User: The target is a HAD family hydrolase from Streptosporangiaceae: MTRLALFDLDNTLVDRDEAFRRWAEEFANDHGLDAEAVKRLVALDEHGYLPRETLFAHIREDFGIDGPAEDLWGAYRRRMPHLARCPQEVRDGLTRLRTAGWRVAIVTNGHADNQLGKIRSTGLDGDRARRPL

The starting antibody Fv is: VH: DVQLQESGPSLVKPSQTLSLTCSVTGDSITVRSQSWIRKFPGNRLEYMGFVSSSGSTYYNPSLKSRISITRDTSKNQYYLDLNSVTTEDTATYYCANLAGNYWGQGTLVTVSA VL: DIVLTQSPATLSVTPGNSVSLSCRASQSVGALLHWYQQKSHESPRLLIKYASFLESGIPSRFSGSGSGTDFTLSINSVETEDFGMYFCQQLLQDPYTFGGGTKLEIK

A model of the two together, with the target as the first chain:
Amino acid sequence: MTRLALFDLDNTLVDRDEAFRRWAEEFANDHGLDAEAVKRLVALDEHGYLPRETLFAHIREDFGIDGPAEDLWGAYRRRMPHLARCPQEVRDGLTRLRTAGWRVAIVTNGHADNQLGKIRSTGLDGDRARRPL
Amino acid sequence: DVQLQESGPSLVKPSQTLSLTCSVTGDSITVRSQSWIRKFPGNRLEYMGFVSSSGSTYYNPSLKSRISITRDTSKNQYYLDLNSVTTEDTATYYCANLAGNYWGQGTLVTVSA
Amino acid sequence: DIVLTQSPATLSVTPGNSVSLSCRASQSVGALLHWYQQKSHESPRLLIKYASFLESGIPSRFSGSGSGTDFTLSINSVETEDFGMYFCQQLLQDPYTFGGGTKLEIK
């Protein structure tokens, strides 16, 4: 019987909070905002719990950004997967599980295009591809 | 520097419409949402509603269809109309740009026969 | 509507002492809570943004803490200019409701 290990993607396999901080730094730089703005963005994010529509409405208002909040949210969704990283120690742990005979699967509750982008950009699809069931 | 200033009548009779103007200098009213907030006797604050940067409006359901918030971007002003007032609408009325932390000085409106 | 309950309603303090003011939300608002001060015949003044971020120009004796449903405004070594009304406001969902206020007064 094949053993199965289920992992949550965000903040288990990838450092989602660090990816958001990197995004906030890019956003602040692109809009001429300071380091205090980055801290506020991170606080507003609440480790990803604040609904993205609500987050971008507040961002738009707090920083006086022209244009619809949906455009900011769209740009965010396209950029975030490319900032996500899976730490080497997590990759090594997944390799040890596969070597011990475990099948590894990823469980996620985000948008499919965003979560697949995180999987591809961090190389987690390569680990899964070596051990398909 | 951004400044907001409320103007309008200080006394309104019951059943009439309370109409106020907020004049804004130092920034365009199209950058952020522009709000109306009132403080009742006894220090209770009520968020009344806003007009957004795009011109969309939100109204507190407690005011139902009595409230209207409009703007004139060419004058850089926005407006409050509150219909069918009663003595319970006696309050100090503030215009505010909450995200930028700008408030008017407030204007006391008394509703009395 | 999200109800914010502030306690105590009135807090008497001798200048130089420290105080804490409570705001409790009827449901989680995350960190989307602001604190305001309002003195007699003045407009509200923003003290703390997003539960804990001190607004520019506000003295460092003010601080905010909490998240979710329970929030605290702390004033270390109260000064005579600090007396007045204090309000919390949630910014999670419209209408952006205010608490009933705490009056800080001289003992």
């Amino acid at each position: 019987m094949t053993r199965l290990a289920l992992f949550d993607l965000d903040n288990t396999l990838v450092d989602r909070d660090e990816a958001f901080r990197r995004w906030a730094e890019e956003f602040a730089n692109d809009h001429g905002l300071d380091a205090e703005a980055v801290k506020r963005l991170v606080a507003l994010d609440e480790h990803g719990y604040l609904p993205r529509e609500t987050l971008f409405a507040h961002i738009r208002e707090d920083f006086g950004i022209d244009g619809p909040a949906e455009d900011l949210w769209g740009a965010y969704r396209r950029r975030m997967p490319h900032l996500a990283r899976c730490p080497q120690e997590v990759r090594d742990g997944l390799t040890r599980l596969r070597t011990a005979g475990w099948r590894v699967a990823i469980v996620t509750n985000g948008h499919a295009d965003n979560q697949l982008g995180k999987i591809r950009s961090t190389g987690l699809d390569g680990d899964r591809a070596r051990r398909p069931l | 520097d951004v400044q907001l200033q409320e103007s309008g009548p200080s006394l309104v009779k019951p059943s009439q419409t309370l109409s106020l103007t907020c004049s804004v200098t130092g920034d365009s009213i199209t950058v952020r949402s522009q709000s109306w907030i009132r403080k009742f006797p006894g220090n209770r604050l009520e968020y009344m509603g806003f007009v957004s940067s795009s011109g969309s409006t939100y109204y507190n359901p407690s005011l139902k269809s009595r409230i209207s918030i409009t703007r004139d971007t060419s004058k850089n002003q926005y407006y409050l109309d509150l219909n069918s007032v009663t003595t319970e609408d006696t309050a100090t009325y503030y215009c505010a740009n909450l995200a930028g932390n700008y408030w008017g000085q407030g204007t006391l409106v008394t509703v009395s026969a | 509507d999200i109800v914010l309950t502030q306690s105590p309603a009135t807090l008497s303090v001798t200048p130089g002492n420290s105080v804490s003011l409570s705001c409790r939300a009827s449901q989680s608002v995350g960190a989307l809570l602001h604190w305001y001060q309002q003195k007699s015949h003045e407009s509200p003044r923003l003290l703390i943004k997003y539960a804990s971020f001190l607004e520019s120009g506000i003295p460092s004796r003010f601080s905010g803490s909490g998240s979710g449903t329970d929030f605290t405004l702390s004033i270390n070594s109260v000064e005579t200019e600090d007396f007045g009304m204090y309000f919390c406001q949630q910014l999670l969902q419209d209408p952006y409701t205010f608490g009933g206020g705490t009056k800080l007064e001289i003992k």

How does it sit on the target?

Advisor: All structures and binding effects here are predicted by computation, not measured. Numbering runs sequentially along each chain.

On the heavy side, Ser53 hydrogen-bonds to target Arg60, Ser33 to target Glu61, and Arg32 to the backbone of target Glu61 and Asp62. Heavy Val31 rests against target Gly64, and heavy Ala99 against Glu61.

Light Tyr50 and Phe53 cover the target helix around Arg40, and light Leu32 meets target Leu50 and His58. Light Ala31 and Leu91 make backbone hydrogen bonds to target Glu46 and His58, respectively, while light Lys49 forms a salt bridge with target Asp62.

User: What does light G30F do in the first round?

Advisor: Light G30F is predicted to weaken binding, so the starting design remains the current lead. The glycine only grazes target Glu46, and the variant cannot be placed reliably, so contacts do not explain the loss.

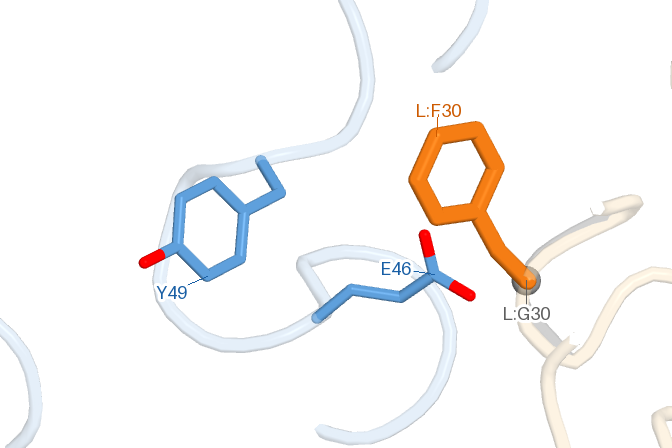
Light G30F overlaid on the earlier pose near target Glu46 and Tyr49, with the old side chain gray, the new one orange and target residues blue. Each close-up shows one of several predicted models, with close polar atoms joined by dashes; the text counts only contacts that most of the models share.

User: What about heavy V31I with light A31V?

Advisor: The pair is predicted to improve binding and becomes the current lead. Heavy Ile31 stays against target Gly64 and adds a backbone hydrogen bond to Arg60. Light Val31 keeps its backbone bond to target Glu46 and now also packs against it. Slightly larger nonpolar side chains may fill both sites better, but neither substitution can be credited alone.

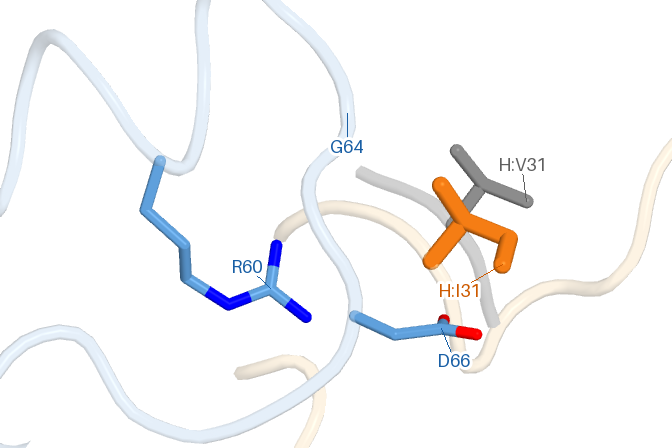
Heavy V31I with target Arg60, Gly64 and Asp66.

User: And heavy S33K?

Advisor: Heavy S33K is expected to reduce affinity sharply and is dropped. Serine holds target Glu61 through both backbone and side-chain hydrogen bonds, whereas the variant has no dependable pose. Despite its complementary charge, lysine may be too long for a site that suits a small hydroxyl.

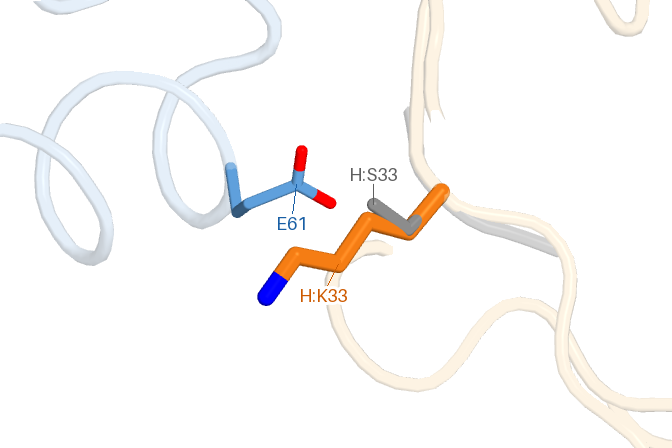
Heavy S33K overlaid on the earlier pose, with target Glu61.

User: How does heavy S53D fare?

Advisor: The predicted effect of heavy S53D is strongly negative, so serine stays. It hydrogen-bonds to target Arg60, and although aspartate could in principle form a salt bridge there, no convincing complex emerges. The geometry may not suit a carboxylate, which is costly to strip of water.

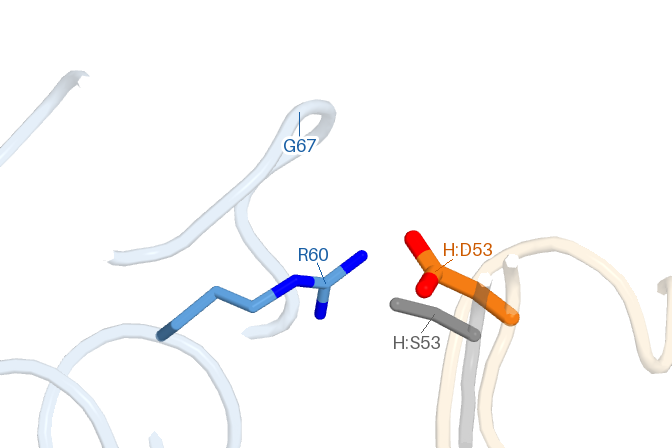
Heavy S53D overlaid on the earlier pose, with target Arg60 and Gly67.

User: What does light G30F do on the current lead?

Advisor: Here light G30F is predicted to strengthen binding, and it is carried forward. Where glycine hardly reaches target Glu46, the ring lies against Glu46, Tyr49 and Leu50. Light Tyr50 also gains a hydrogen bond to target His58. Only heavy Ile31 and light Val31 distinguish this round from the first, so one or both apparently let the ring settle on this target loop.

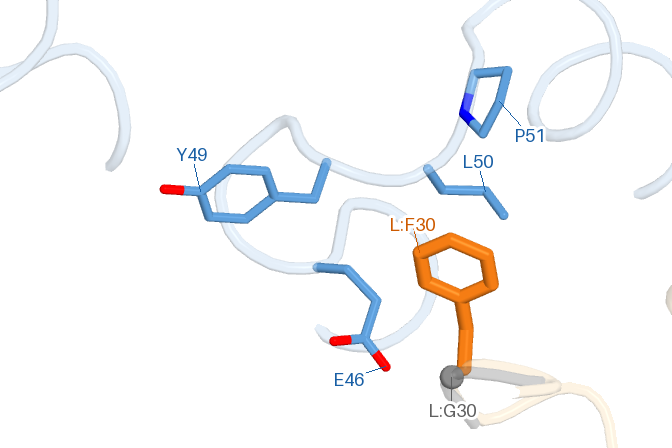
Light G30F with target Glu46, Tyr49, Leu50 and Pro51.

User: What happens with light F53I?

Advisor: Light F53I is predicted to impair binding severely and is set aside. Phenylalanine spans target Lys39, Arg40 and Ala43, while the variant's placement is uncertain. A flat ring probably covers the alanine and the hydrocarbon stems of the charged residues better than branched isoleucine can.

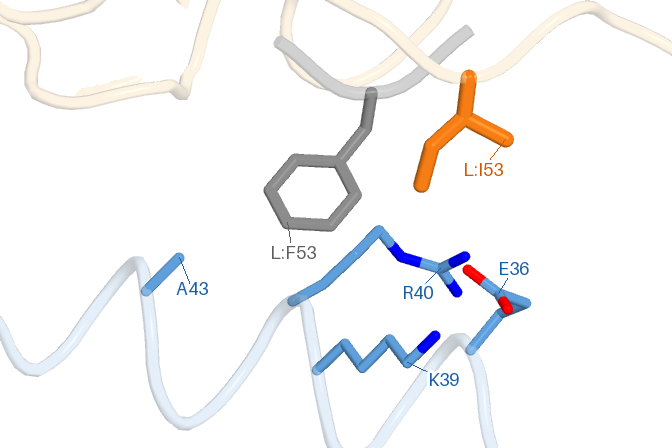
Light F53I with target Glu36, Lys39, Arg40 and Ala43.

User: And light L92I?

Advisor: Light L92I is expected to reduce affinity greatly, so leucine remains. It only brushes target Leu50 and Thr54, and the variant has no trustworthy pose. Such faint contacts do not explain the loss, though branching nearer the backbone might disturb the antibody loop.

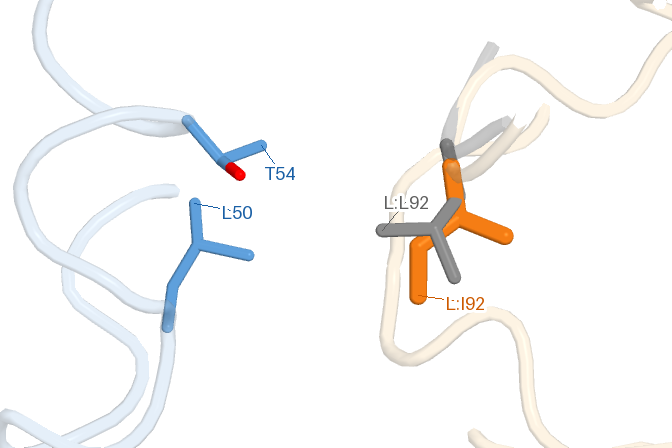
Light L92I overlaid on the earlier pose, with target Leu50 and Thr54.

User: How about light F30L?

Advisor: Light F30L is predicted to weaken binding, and phenylalanine is retained. Leucine still touches target Glu46 and Leu50 but loses Tyr49. Meanwhile, light Val31 shifts its packing from target Leu44 to Glu46, and light Leu32 gains contact with target Leu50. These adjustments seem not to replace the contact between aromatic residues.

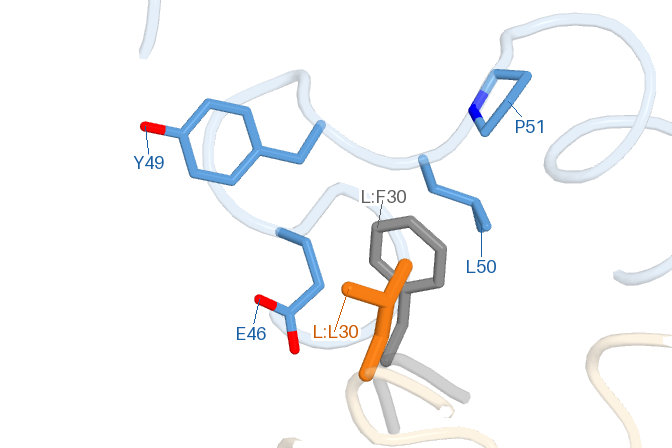
Light F30L with target Glu46, Tyr49, Leu50 and Pro51.

User: What does heavy A99L do?

Advisor: Heavy A99L is expected to enhance affinity and joins the current lead. Alanine meets only target Glu61, whereas leucine reaches Asp62 too, probably covering their nonpolar portions. That apparently outweighs two possible costs: heavy Arg32 stops packing against target Glu61, and light Lys49 comes close to the like charge of target Arg40.

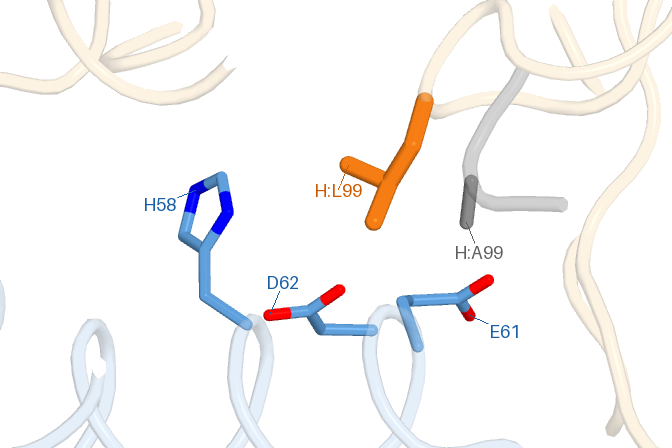
Heavy A99L with target His58, Glu61 and Asp62.

User: And heavy L99G?

Advisor: For heavy L99G the predicted effect is negative, so leucine stays. Its packing against target Glu61 and Asp62 gives way to no lasting contact. Together with the alanine result, this suggests that the position benefits from bulk.

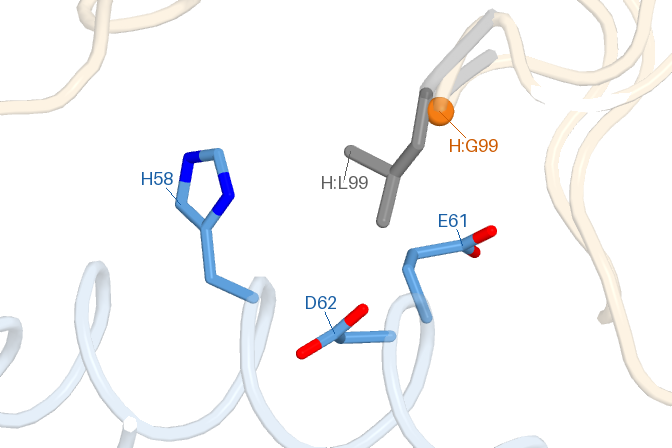
Heavy L99G with target His58, Glu61 and Asp62.

User: What about the reversal, heavy I31V?

Advisor: Heavy I31V is predicted to leave binding about the same, and the current lead keeps isoleucine. Valine loses target Asp66 but preserves the Gly64 contact and the backbone bond to Arg60. That bond therefore does not require isoleucine here, and the extra reach seems to add little.

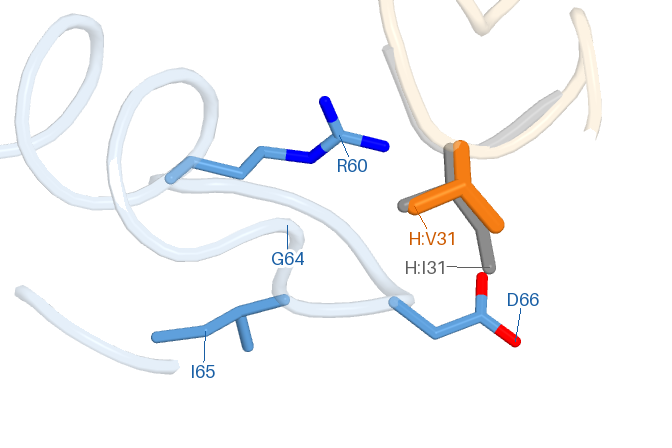
Heavy I31V with target Arg60, Gly64, Ile65 and Asp66.

User: How does light L91K fare?

Advisor: Light L91K is predicted to weaken binding greatly and is not kept. Leucine makes a backbone hydrogen bond to target His58, and the variant finds no reliable placement. Lysine offers the same backbone, so the trouble may be a charge placed where a nonpolar side chain supports the loop.

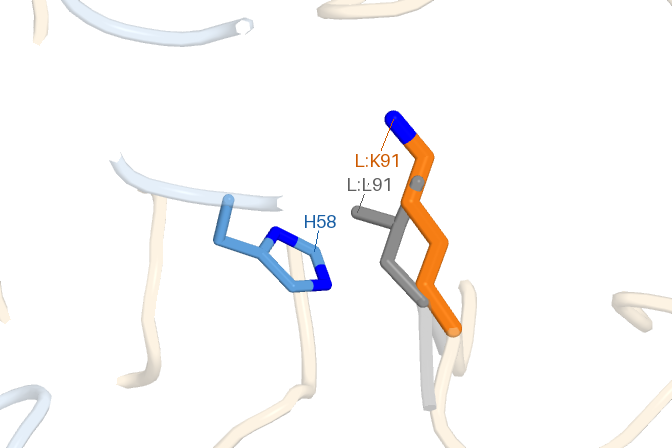
Light L91K overlaid on the earlier pose, with target His58.

User: What about heavy R32N with light Y50G?

Advisor: Their predicted effect is strongly negative, and both are dropped. Heavy Arg32 bonds to the backbone of target Glu61 and Asp62 and touches Gly64. Light Tyr50 nestles among target Arg40, Leu44, His58 and Asp62, hydrogen-bonding to the histidine. The variant has no credible pose. Removing the ring could leave a large gap, but this round cannot separate the two substitutions.

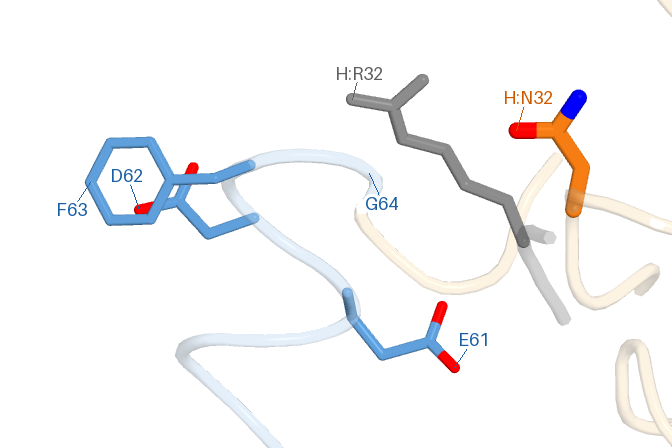
Heavy R32N overlaid on the earlier pose, with target Glu61, Asp62, Phe63 and Gly64.

User: And heavy R32K?

Advisor: With heavy R32K, expected affinity is essentially unchanged, and arginine stays. Lysine gives up the hydrogen bonds to the target backbone and only skims Glu61 and Gly64. Those bonds appear dispensable, at least when a long, positive side chain remains.

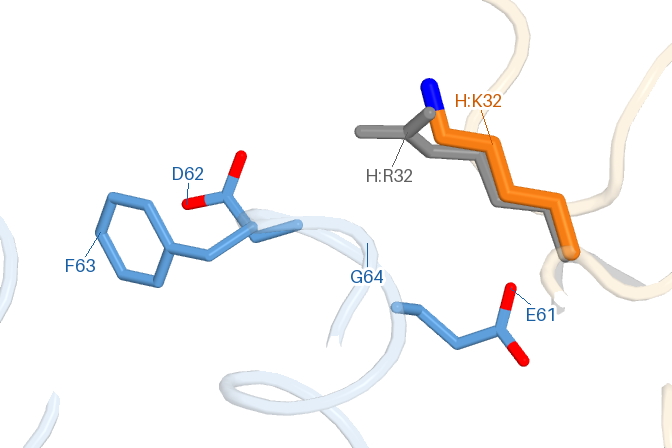
Heavy R32K with target Glu61, Asp62, Phe63 and Gly64.

User: What does heavy T30V do?

Advisor: The predicted effect of heavy T30V is about neutral, so threonine remains. Both residues scarcely reach target Arg60, which may be why exchanging a hydroxyl for a methyl matters little.

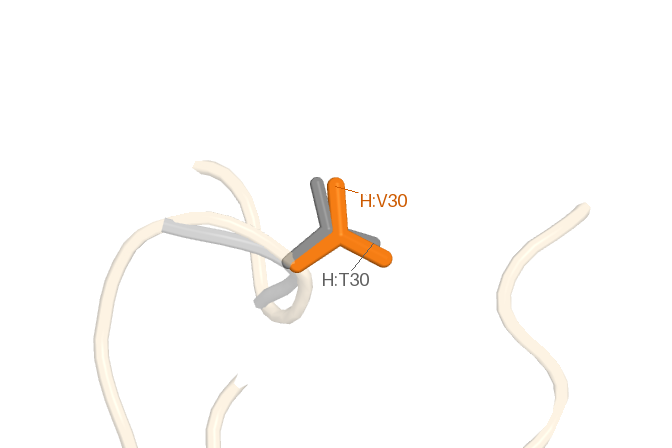
Heavy T30V, with no target residue close enough to draw.

User: How about light Y50F with light F53S?

Advisor: Together they are predicted to impair binding severely, leaving the current lead unchanged. Light Phe50 keeps the tyrosine's packing partners but, lacking the hydroxyl, loses the hydrogen bond to target His58. Light Ser53 retains target Arg40 but gives up Lys39 and Ala43. Target Glu46 also loses its contact with light Phe30 and its backbone bond with light Val31. The light chain's fit seems to loosen, though each substitution's share is unknown.

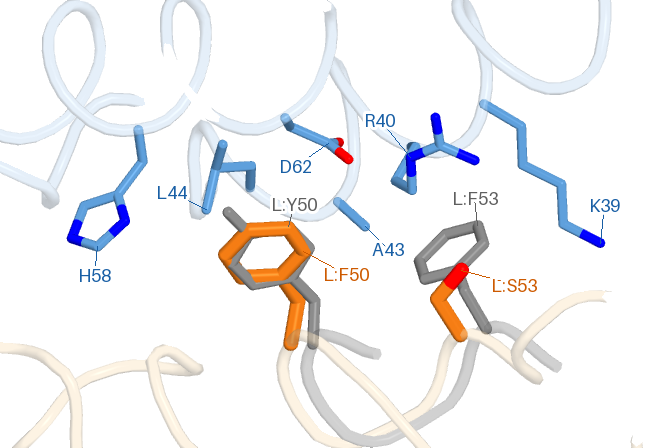
Light Y50F and F53S with target Lys39, Arg40, Ala43, Leu44, His58 and Asp62.

User: Which design is best overall?

Advisor: The design carrying heavy V31I and A99L with light G30F and A31V is predicted to bind far better than the start, with a confidently modelled interface: VH: DVQLQESGPSLVKPSQTLSLTCSVTGDSITIRSQSWIRKFPGNRLEYMGFVSSSGSTYYNPSLKSRISITRDTSKNQYYLDLNSVTTEDTATYYCANLLGNYWGQGTLVTVSA VL: DIVLTQSPATLSVTPGNSVSLSCRASQSVFVLLHWYQQKSHESPRLLIKYASFLESGIPSRFSGSGSGTDFTLSINSVETEDFGMYFCQQLLQDPYTFGGGTKLEIK

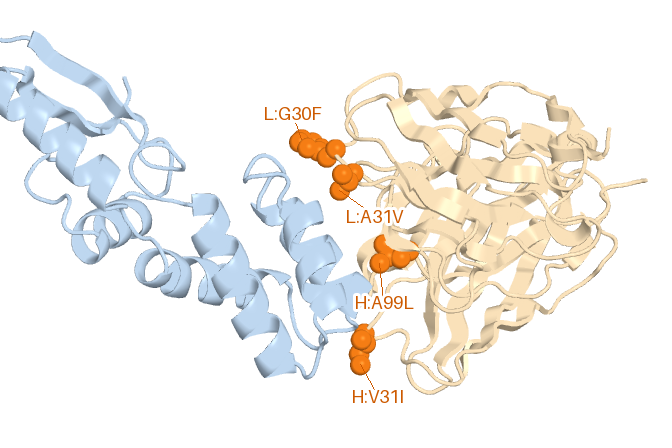
The whole final complex, with the target pale blue, the binder pale orange and side chains that differ from the start as orange spheres.

User: What does this target want from a binder?

Advisor: The predictions favor aromatic rings on the light chain: Phe53 along the target's Lys39 to Ala43 stretch, Tyr50 with its hydroxyl at target His58, and Phe30 against target Tyr49 and Leu50. Light Phe30 depends on context, helping once the position 31 substitutions are present.

On the heavy chain, they favor nonpolar bulk at position 99, over target Glu61 and Asp62, and small hydrogen-bonding serines at 33 and 53. Heavy positions 30, 31 and 32 tolerate the modest changes tried.

They also favor keeping light Leu91 and Leu92, and argue against removing the rings or adding the charges tried at heavy 33, heavy 53 and light 91. Although this target surface is rich in charged residues, the predicted gains come with fuller nonpolar packing around its hydrogen bonds.